The target is an HTH arsR-type domain-containing protein.

Target sequence: MDQVEIFKALSNKTRLQILNWLKDPDLNFPEQKQHANFDHGVCVGQIQVKAGLTQSTVSEYLSTLQRAGLVKSTRVGQWTYYQRNEEAFDALSKIIQTDI

Starting minibinder: SSSSSRRLSKKEMEEFFAKRGKKKKRNFLRKVREALKANAATTTTTTTTTTTTTTTTTTTDTGDFDLNGNGNGDDTALALAYQIFDLVMGPKS

A model of the two together, with the target as the first chain:
């Protein structure tokens, strides 16, 4: 686990907002037309719309979060979905409690 | 909890670190401060690259924290640290 990369990814207001939305996608996003539930996460288009960002900025932010291991992407057909990497957040919680 | 949302307050973060030691809080805040500096350097570089003065209406909001914030740099880093702490340590949805 690279704490430097993780904190860089987390130290952005908008990227934190995206992660908060992914924490409970049912509360933050409407039902997805191409995949009715959030078992694979939230499609990039919905994240883009809610964030109010350009496609390139959202893609860069999601890539940054993915490189840090904070999100996972799943491709179903032509659609890409993102969800929190719960294992990474569990490890971060432990680090803050004990090692930091 | 009596609150309708499951957000951790700044006070709860302070109490958490009070139980575990001031060193841990200092280390956590230092990591956030260093990350903010790294992100700000990247933002500055991007701004300099966009010298073309094409009315760049598409990139007005990057979401990065400004170091000229409403207080000093410590207040900006502390506010961000609270948000990170809430995200990581807060209750699962």
């Amino acid at each position: 686990m690279d704490q430097v990369e993780i904190f860089k990814a987390l130290s952005n207001k908008t990227r934190l907002q995206i992660l908060n939305w992914l924490k409970d996608p049912d509360l933050n996003f409407p039902e997805q037309k191409q995949h009715a539930n959030f078992d694979h996460g939230v499609c990039v288009g919905q994240i883009q719309v809610k964030a109010g960002l350009t496609q390139s900025t959202v893609s860069e932010y999601l890539s940054t979060l993915q490189r840090a291991g904070l999100v996972k992407s799943t491709r179903v057909g032509q659609w890409t979905y993102y969800q929190r990497n719960e294992e990474a957040f569990d490890a971060l919680s432990k680090i803050i409690q004990t090692d930091i | 909890s009596s609150s309708s949302s499951r957000r951790l307050s700044k006070k709860e973060m302070e109490e958490f670190f009070a139980k575990r030691g001031k060193k841990k809080k200092r280390n956590f805040l230092r990591k956030v401060r260093e990350a903010l500096k790294a992100n700000a350097a990247t933002t500055t570089t991007t701004t300099t690259t966009t010298t073309t003065t094409t009315t760049t209406t598409t990139t007005t909001d990057t979401g990065d924290f400004d170091l000229n914030g409403n207080g000093n740099g410590d207040d900006t880093a502390l506010a961000l640290a609270y948000q990170i702490f809430d995200l990581v340590m807060g209750p699962k949805s």

Every structure here is computed, and so is every verdict on whether a mutation helps, hurts or preserves binding; nothing is measured.

## Round 1: Ala35Gln

Ala35Gln is predicted to weaken binding to the target. In the binder's second helix, alanine rests against target Phe7 and Lys8. Glutamine keeps those partners, but nearby binder Ala38 loses touch with Lys8. Despite some new packing elsewhere, the longer side chain may be an awkward fit here. Our starting sequence remains the working design.

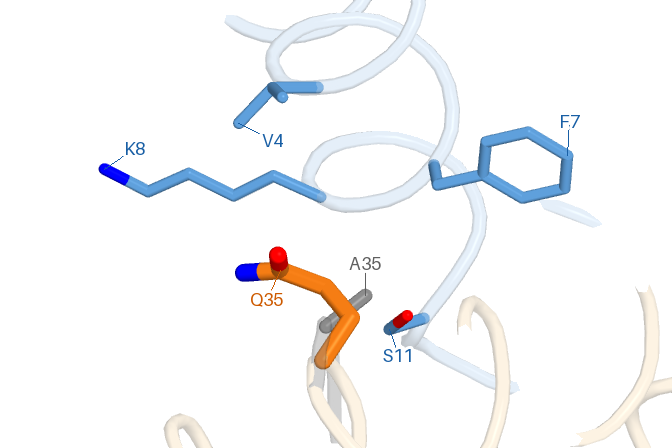
Ala35Gln beside target Phe7, Lys8 and Ser11, with the old side chain in gray, the new one in orange and target residues in blue. Only one of the repeated predictions is pictured each time, with dashes for its possible hydrogen bonds; the discussion ignores those that don't recur across predictions.

## Round 2: Arg20Asn

When we model Arg20Asn, the complex is about as stable as before. Arginine, in the first helix, lies against target Gln97, which the shorter asparagine hardly reaches. Binder Lys24 picks up a hydrogen bond to the backbone of that same glutamine, perhaps making up the difference. We keep arginine.

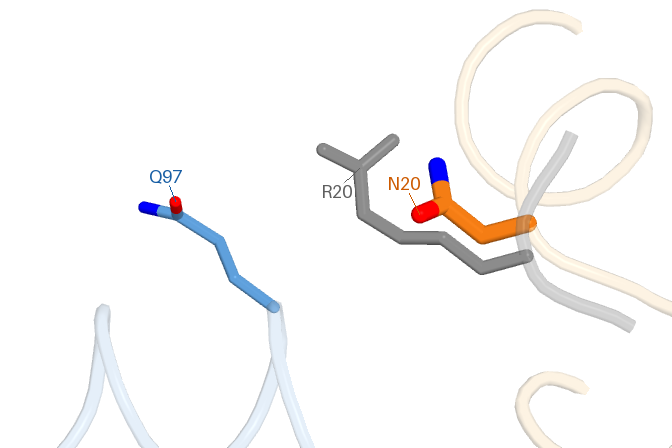
Arg20Asn next to target Gln97.

## Round 3: Phe28Ala

Now look at Phe28Ala. The prediction: it greatly reduces binding. This ring in the second helix nestles among target Phe7, Ile96 and Ile100, and without it the binder cannot be placed reliably. A methyl group is presumably far too small to cover that hydrophobic patch, so phenylalanine stays.

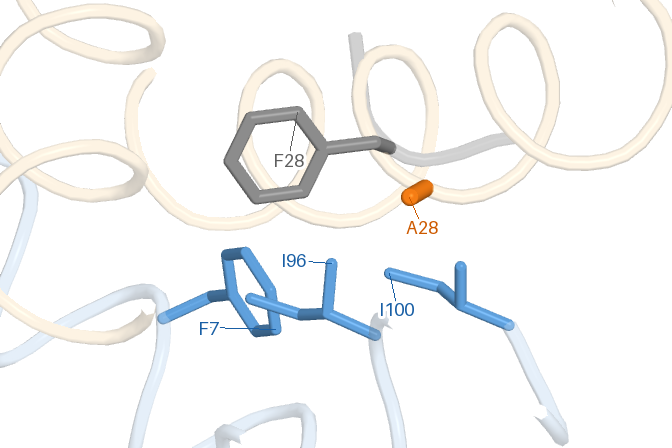
Phe28Ala, laid onto the earlier design's pose, among target Phe7, Ile96 and Ile100.

## Round 4: Gly63His/Asp64Asn/Lys92Asp

Judged against the working design, Gly63His/Asp64Asn/Lys92Asp has a predicted hold that is neither firmer nor looser. These are all loop positions. Binder Gly63 grazes target Lys13, and binder Asp64 grazes target Asn12 and Tyr61; their replacements make no lasting contact. Position 92 only brushes target Lys23, whichever charge it carries. There seems little to lose, and we adopt none of them.

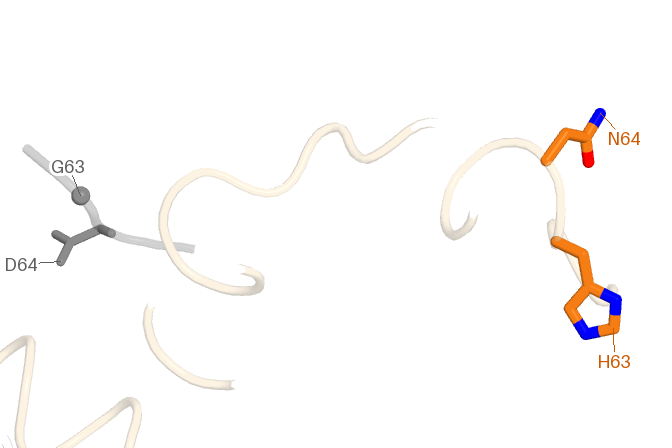
Gly63His/Asp64Asn, with the old binder laid onto the new pose and no target residue near enough to draw.

## Round 5: Phe17His/Lys24Arg/Gly90Ala

Phe17His/Lys24Arg/Gly90Ala is expected to weaken binding sharply. Beforehand, binder Lys24 hydrogen-bonds to the backbone of target Thr98 and leans on target Ile100. The binder's Phe17, in the first helix, and Gly90, in the tail, merely skim target Ile96 and Lys23, respectively. The variant has no trustworthy bound arrangement, so we set it aside without knowing which mutation is responsible.

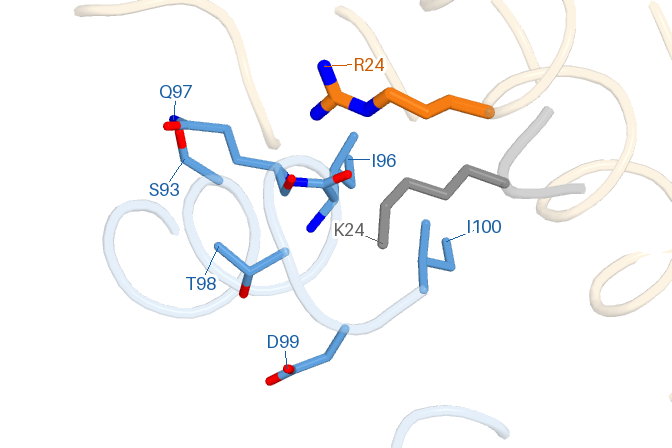
Lys24Arg, laid onto the earlier design's pose, near target Gln97, Thr98 and Ile100.

## Round 6: Leu36Ile/Leu87Gln

With Leu36Ile/Leu87Gln modeled, the stability of the complex is essentially unaffected. Isoleucine at 36 largely withdraws from target Ser11. In the third helix, position 87 trades packing against target Leu19, Asn20 and Phe89 for hydrogen bonds to target Asn20, Arg84 and the Leu16 backbone. Polar gains may offset the lost packing. The working design stands.

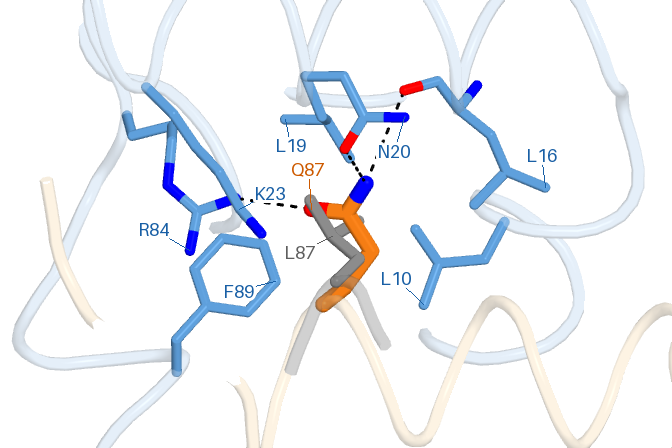
Leu87Gln among target Leu16, Leu19, Asn20, Arg84 and Phe89.

## Round 7: Ala35Gly

Next comes Ala35Gly. The predicted call: it enhances binding. We give up alanine's contact with target Phe7 and Lys8, but the binder backbone at 35 and 36 now hydrogen-bonds to target Ser11, and binder Asn39 settles against that serine too.

Glycine usually costs a helix some stability. Here, removing the side chain probably lets the helix approach more closely, which also fits the setback with the larger glutamine. Gly35 joins the working design.

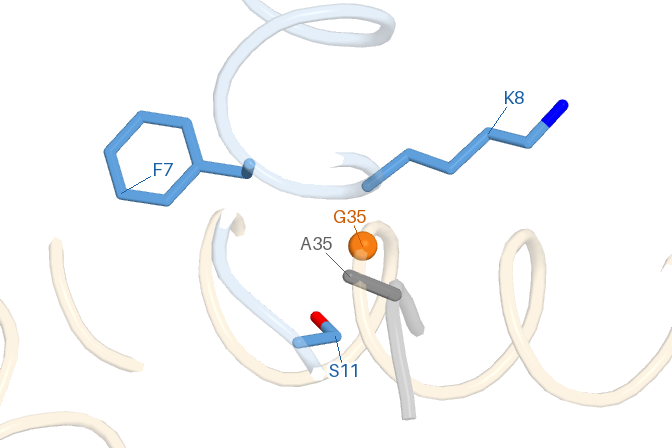
Ala35Gly facing target Phe7, Lys8 and Ser11.

## Round 8: Leu36Ile/Gly63Gln

Compared with the working design, Leu36Ile/Gly63Gln has a firmer computed hold. Binder Ile36 keeps the backbone hydrogen bond to target Ser11, though it loses leucine's packing. Binder Gln63 preserves a backbone pairing with target Lys13 and adds contact with target Thr14.

Along the same binder loop, Asp61 gains a hydrogen bond to target Asn12, and Phe65 pairs its backbone with target Ser11. A better seated loop is a plausible explanation, but neither mutation is tested alone. We carry both forward.

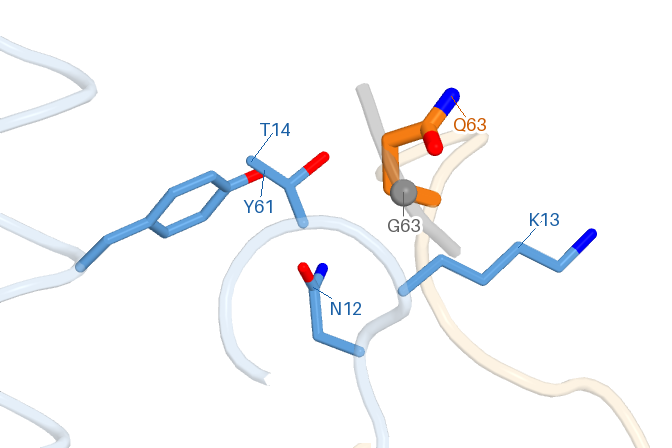
Gly63Gln alongside target Asn12, Lys13, Thr14 and Tyr61.

## Round 9: Asn27Asp/Gln83Met/Lys92Ala

Asn27Asp/Gln83Met/Lys92Ala weakens predicted binding. Binder Asn27, in the second helix, touches target Ile100 and hydrogen-bonds to its backbone, whereas aspartate scarcely reaches it. A negative charge may be unwelcome at the target's C terminus. Position 83 contacts target Leu16 either way, and binder Ala92 gains contact with target Lys23. That makes position 27 the suspect, though unproven, and we drop all three.

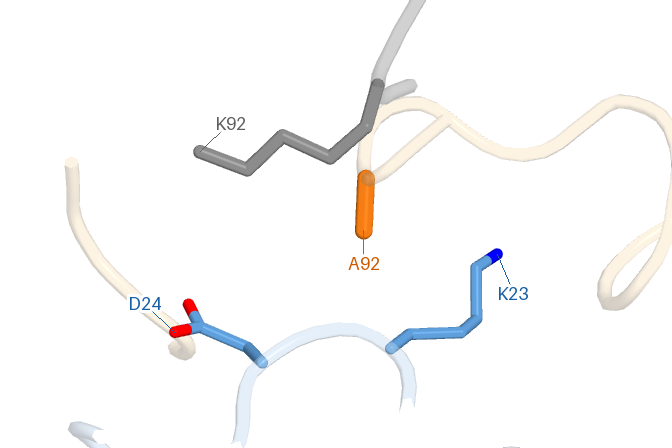
Lys92Ala near target Lys23 and Asp24.

## Round 10: Asn39Thr/Ile84Val/Val88His

When Asn39Thr/Ile84Val/Val88His is modeled, the complex is severely destabilized. No dependable placement emerges, so consider what the original residues do. Binder Asn39 hydrogen-bonds to target Ser11 and Arg15. In the third helix, Ile84 covers target Phe7 and Leu10, while Val88 fits among target Phe89, Leu92, Ser93 and Ile96.

A bulky, polar histidine seems ill suited to that mostly oily pocket, but the other mutations could hurt too. We keep none.

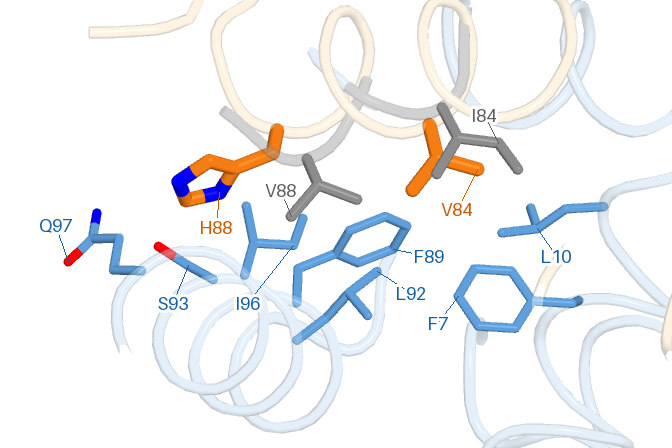
Ile84Val/Val88His with target Phe7, Leu10, Phe89, Leu92 and Ile96.

## Round 11: Phe28Asn/Asp86Glu

Consider Phe28Asn/Asp86Glu. The computed verdict: much less binding. Again the binder finds no convincing position. Its Asp86 contacts target Lys23 through the backbone, which glutamate could in principle also do. Asparagine at 28, however, is a small polar substitute for a ring lying on target Phe7, Ile96 and Ile100. Given the alanine result, losing that ring is the likelier cause. We discard the pair.

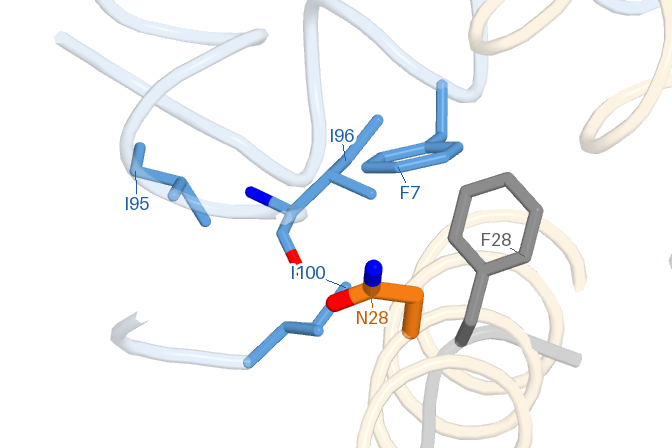
Phe28Asn, laid onto the earlier design's pose, facing target Phe7, Ile96 and Ile100.

## Round 12: Asp61Arg/Gln63Gly/Leu87Val

Relative to the working design, Asp61Arg/Gln63Gly/Leu87Val has a looser predicted grip. Binder Asp61 hydrogen-bonds to target Asn12 and Tyr61. Arginine instead forms a salt bridge with target Glu60, but also brings its positive charge near target Arg15. Glycine at 63 gives up target Thr14, and valine at 87 shifts its packing from target Asn20 to Leu16. Repulsion and lost loop contacts may both contribute, but we cannot separate the effects. The working design is unchanged.

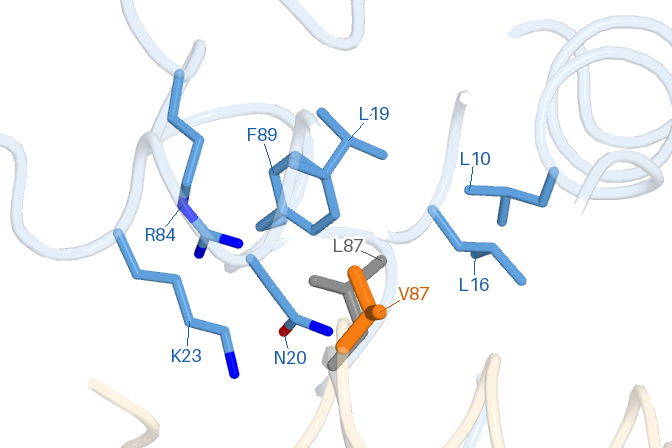
Leu87Val surrounded by target Leu16, Leu19, Asn20 and Phe89.

## Round 13: Leu80Met

Leu80Met is predicted to weaken binding. This leucine in the third helix touches target Ser11 and Leu16, while methionine touches target Ser11 and Asn12. Notice what happens in the second helix: binder Gly35 and Ile36 lose their backbone hydrogen bonds to that serine, and binder Val32 takes it up instead. The longer side chain appears to disturb how the neighboring helix sits. We stay with leucine.

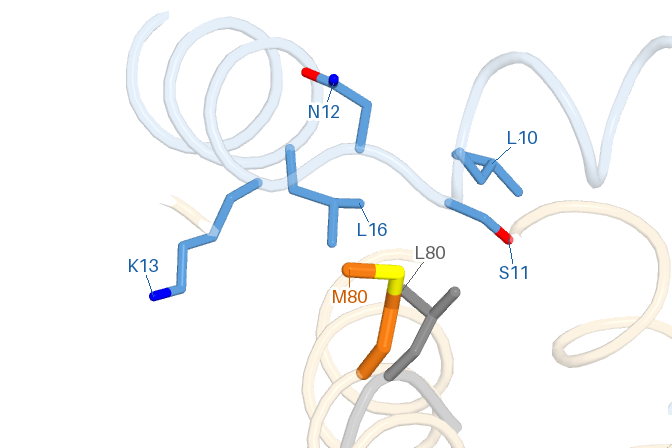
Leu80Met beside target Ser11, Asn12 and Leu16.

## Round 14: Thr56Glu/Phe65Tyr/Gly90Ala

When we model Thr56Glu/Phe65Tyr/Gly90Ala, the complex is stabilized. Loop position 56 has no persistent target contact before or after. Tyrosine at 65 does what phenylalanine does, lying across target Ser11, Asn12, Lys13 and Leu16 and pairing backbones with the serine.

The visible gains are in the binder's tail. Ala90 makes a backbone hydrogen bond to target Lys23 as binder Asp86 loses its own. Binder Lys92 also meets that lysine, and binder Ser93 hydrogen-bonds to target Asp24. Alanine may steady the tail, though its share is not isolated. All three enter the working design.

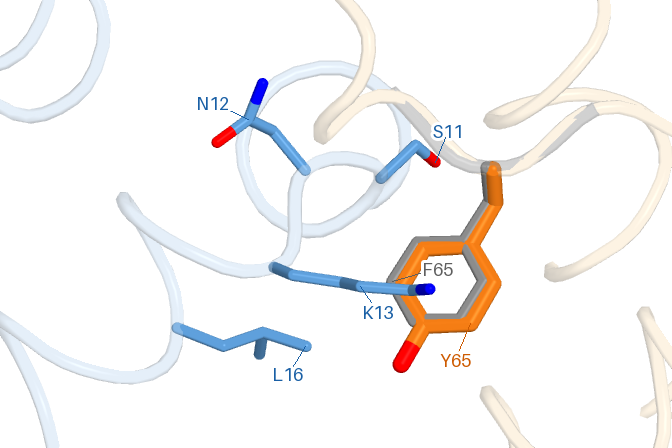
Phe65Tyr against target Ser11, Asn12, Lys13 and Leu16.

## Round 15: Lys24Arg

Here is Lys24Arg on its own. The prediction: it does essentially nothing to binding. Arginine, also long and positive, keeps the hydrogen bond to the backbone of target Thr98 and the contact with target Ile100, adding some packing against the threonine. We retain lysine.

Think back to round 5. With Lys24Arg and Gly90Ala now both tolerated, suspicion falls on Phe17His, although the surrounding sequence differs and its faint target contact offers no explanation.

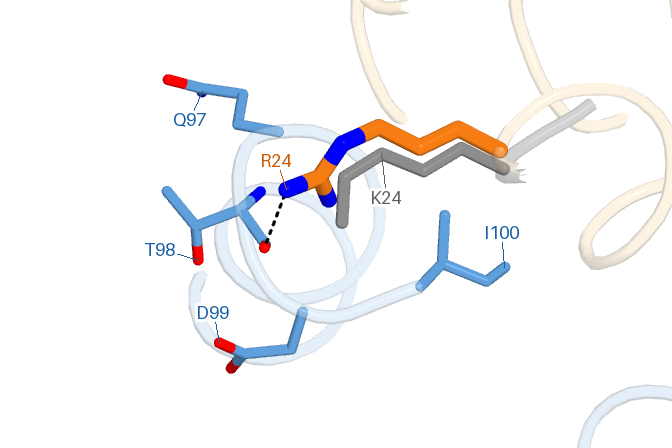
Lys24Arg beside target Thr98 and Ile100.

## Round 16: Ala38Lys/Tyr65Gln

Set against the working design, Ala38Lys/Tyr65Gln has a looser modeled hold. Lysine at 38, in the second helix, keeps contact with target Lys8 and reaches target Val4. Glutamine at 65, though, loses the ring's whole footprint, from target Ser11 through Lys13 and over to Leu16. That serine again switches from binder Gly35 and Ile36 to Val32. The missing ring is the likelier culprit, and we take neither mutation.

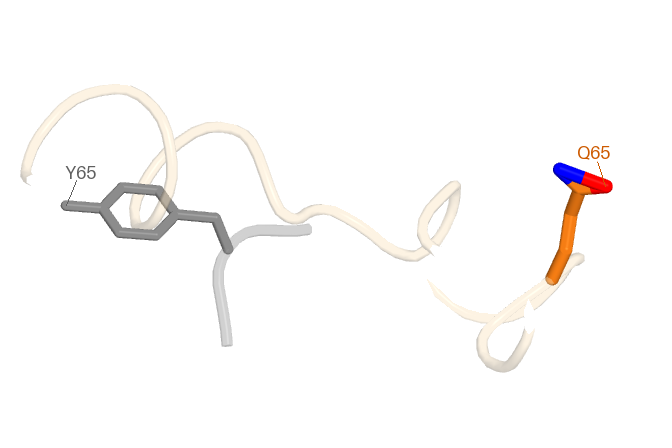
Tyr65Gln, with the old binder laid onto the new pose and no target residue close enough to show.

## Round 17: Ala38Leu/Val88Ile

Ala38Leu/Val88Ile is computed to weaken binding greatly. Yet both positions keep their partners: target Lys8 for 38, and target Phe89, Leu92, Ser93 and Ile96 for 88. We do see the same rearrangement of hydrogen bonds at target Ser11. Extra bulk may nudge the binder out of position, but the contacts do not explain so large a drop. Both mutations are left behind.

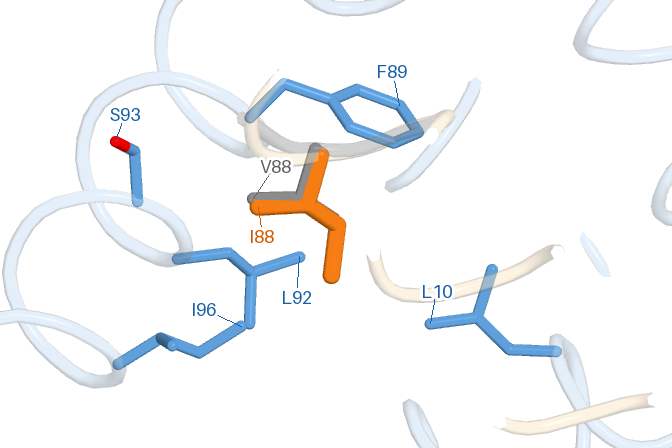
Val88Ile among target Phe89, Leu92, Ser93 and Ile96.

## Round 18: Arg20His/Gln63Gly/Leu87Val

Modeling Arg20His/Gln63Gly/Leu87Val gives a much less stable complex. Histidine at 20 loses arginine's hydrogen bond to the backbone of target Gln97, glycine at 63 lets go of target Thr14, and valine at 87 repacks as in round 12. Binder Lys24 also loses its bond to target Thr98, and binder Asp61 its bonds to target Asn12 and Tyr61. The damage looks widely spread, and we keep the working design.

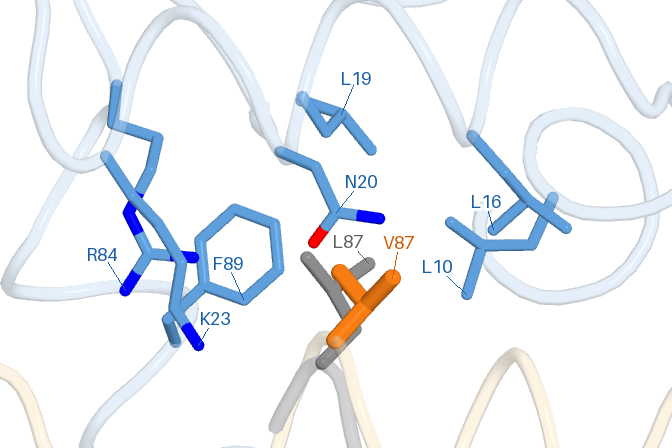
Leu87Val with target Leu16, Leu19, Lys23, Arg84 and Phe89.

## Round 19: Arg20Gly/Tyr65Leu/Leu80Arg

We turn to Arg20Gly/Tyr65Leu/Leu80Arg. The predicted call: it sharply reduces binding. Glycine at 20 abandons target Gln97, and leucine at 65 holds none of tyrosine's contacts. Arginine at 80 extends beyond target Ser11 to Lys13 and Leu16, possibly an uncomfortable place for a positive charge. Binder Gly35 and Ile36 once more lose their bonds to the serine. Any of these could contribute, and nothing is adopted.

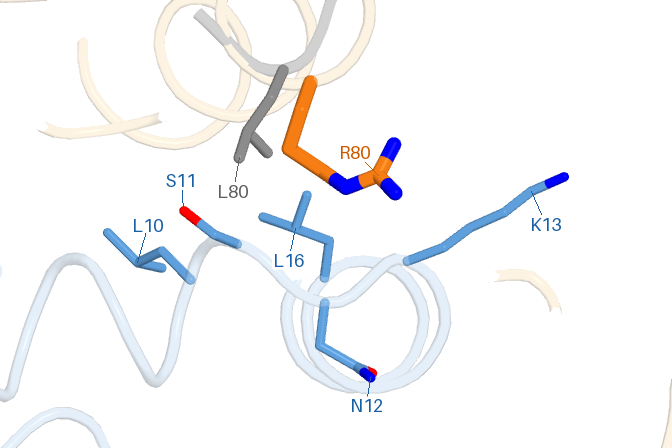
Leu80Arg near target Ser11, Lys13 and Leu16.

## What the predictions favor

The best design carries Ala35Gly/Leu36Ile/Thr56Glu/Gly63Gln/Phe65Tyr/Gly90Ala. It is predicted to bind far better than the start, with a confidently modeled interface.

Final sequence: SSSSSRRLSKKEMEEFFAKRGKKKKRNFLRKVREGIKANAATTTTTTTTTTTTTTETTTTDTQDYDLNGNGNGDDTALALAYQIFDLVMAPKS

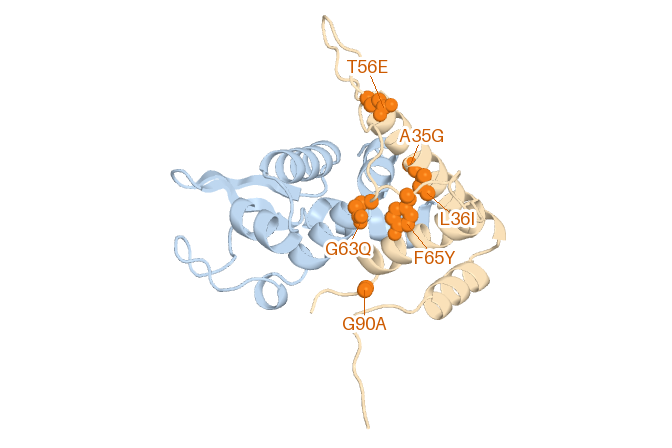
The whole final complex, with the target in pale blue, the binder in pale orange and side chains that differ from the start as orange spheres.

So what does this target want? The predictions favor a hydrophobic center, with binder Phe28 on target Phe7, Ile96 and Ile100, binder Ile84 on target Phe7 and Leu10, and a compact valine at 88 against target Phe89 and Leu92. The case for Phe28 is clearest, because 84 and 88 change only alongside other positions.

Around target Ser11, they favor a close backbone approach: glycine at binder position 35, with leucine retained at 80. The binder loop does best with an aromatic ring at 65, aspartate at 61 and glutamine at 63, and the tail with alanine at 90, though these preferences come from combined mutations. The binder's Asn27, Asn39 and a lysine or arginine at 24 supply hydrogen bonds around the hydrophobic center.

The predictions argue against shrinking the ring at 28, replacing the ring at 65 with a nonaromatic side chain, or adding bulk at 35, and more tentatively against bulk at 38 or 88. Keep an eye on target Ser11, too: every variant that shifts its hydrogen bonding from binder positions 35 and 36 to Val32 is predicted to bind less well.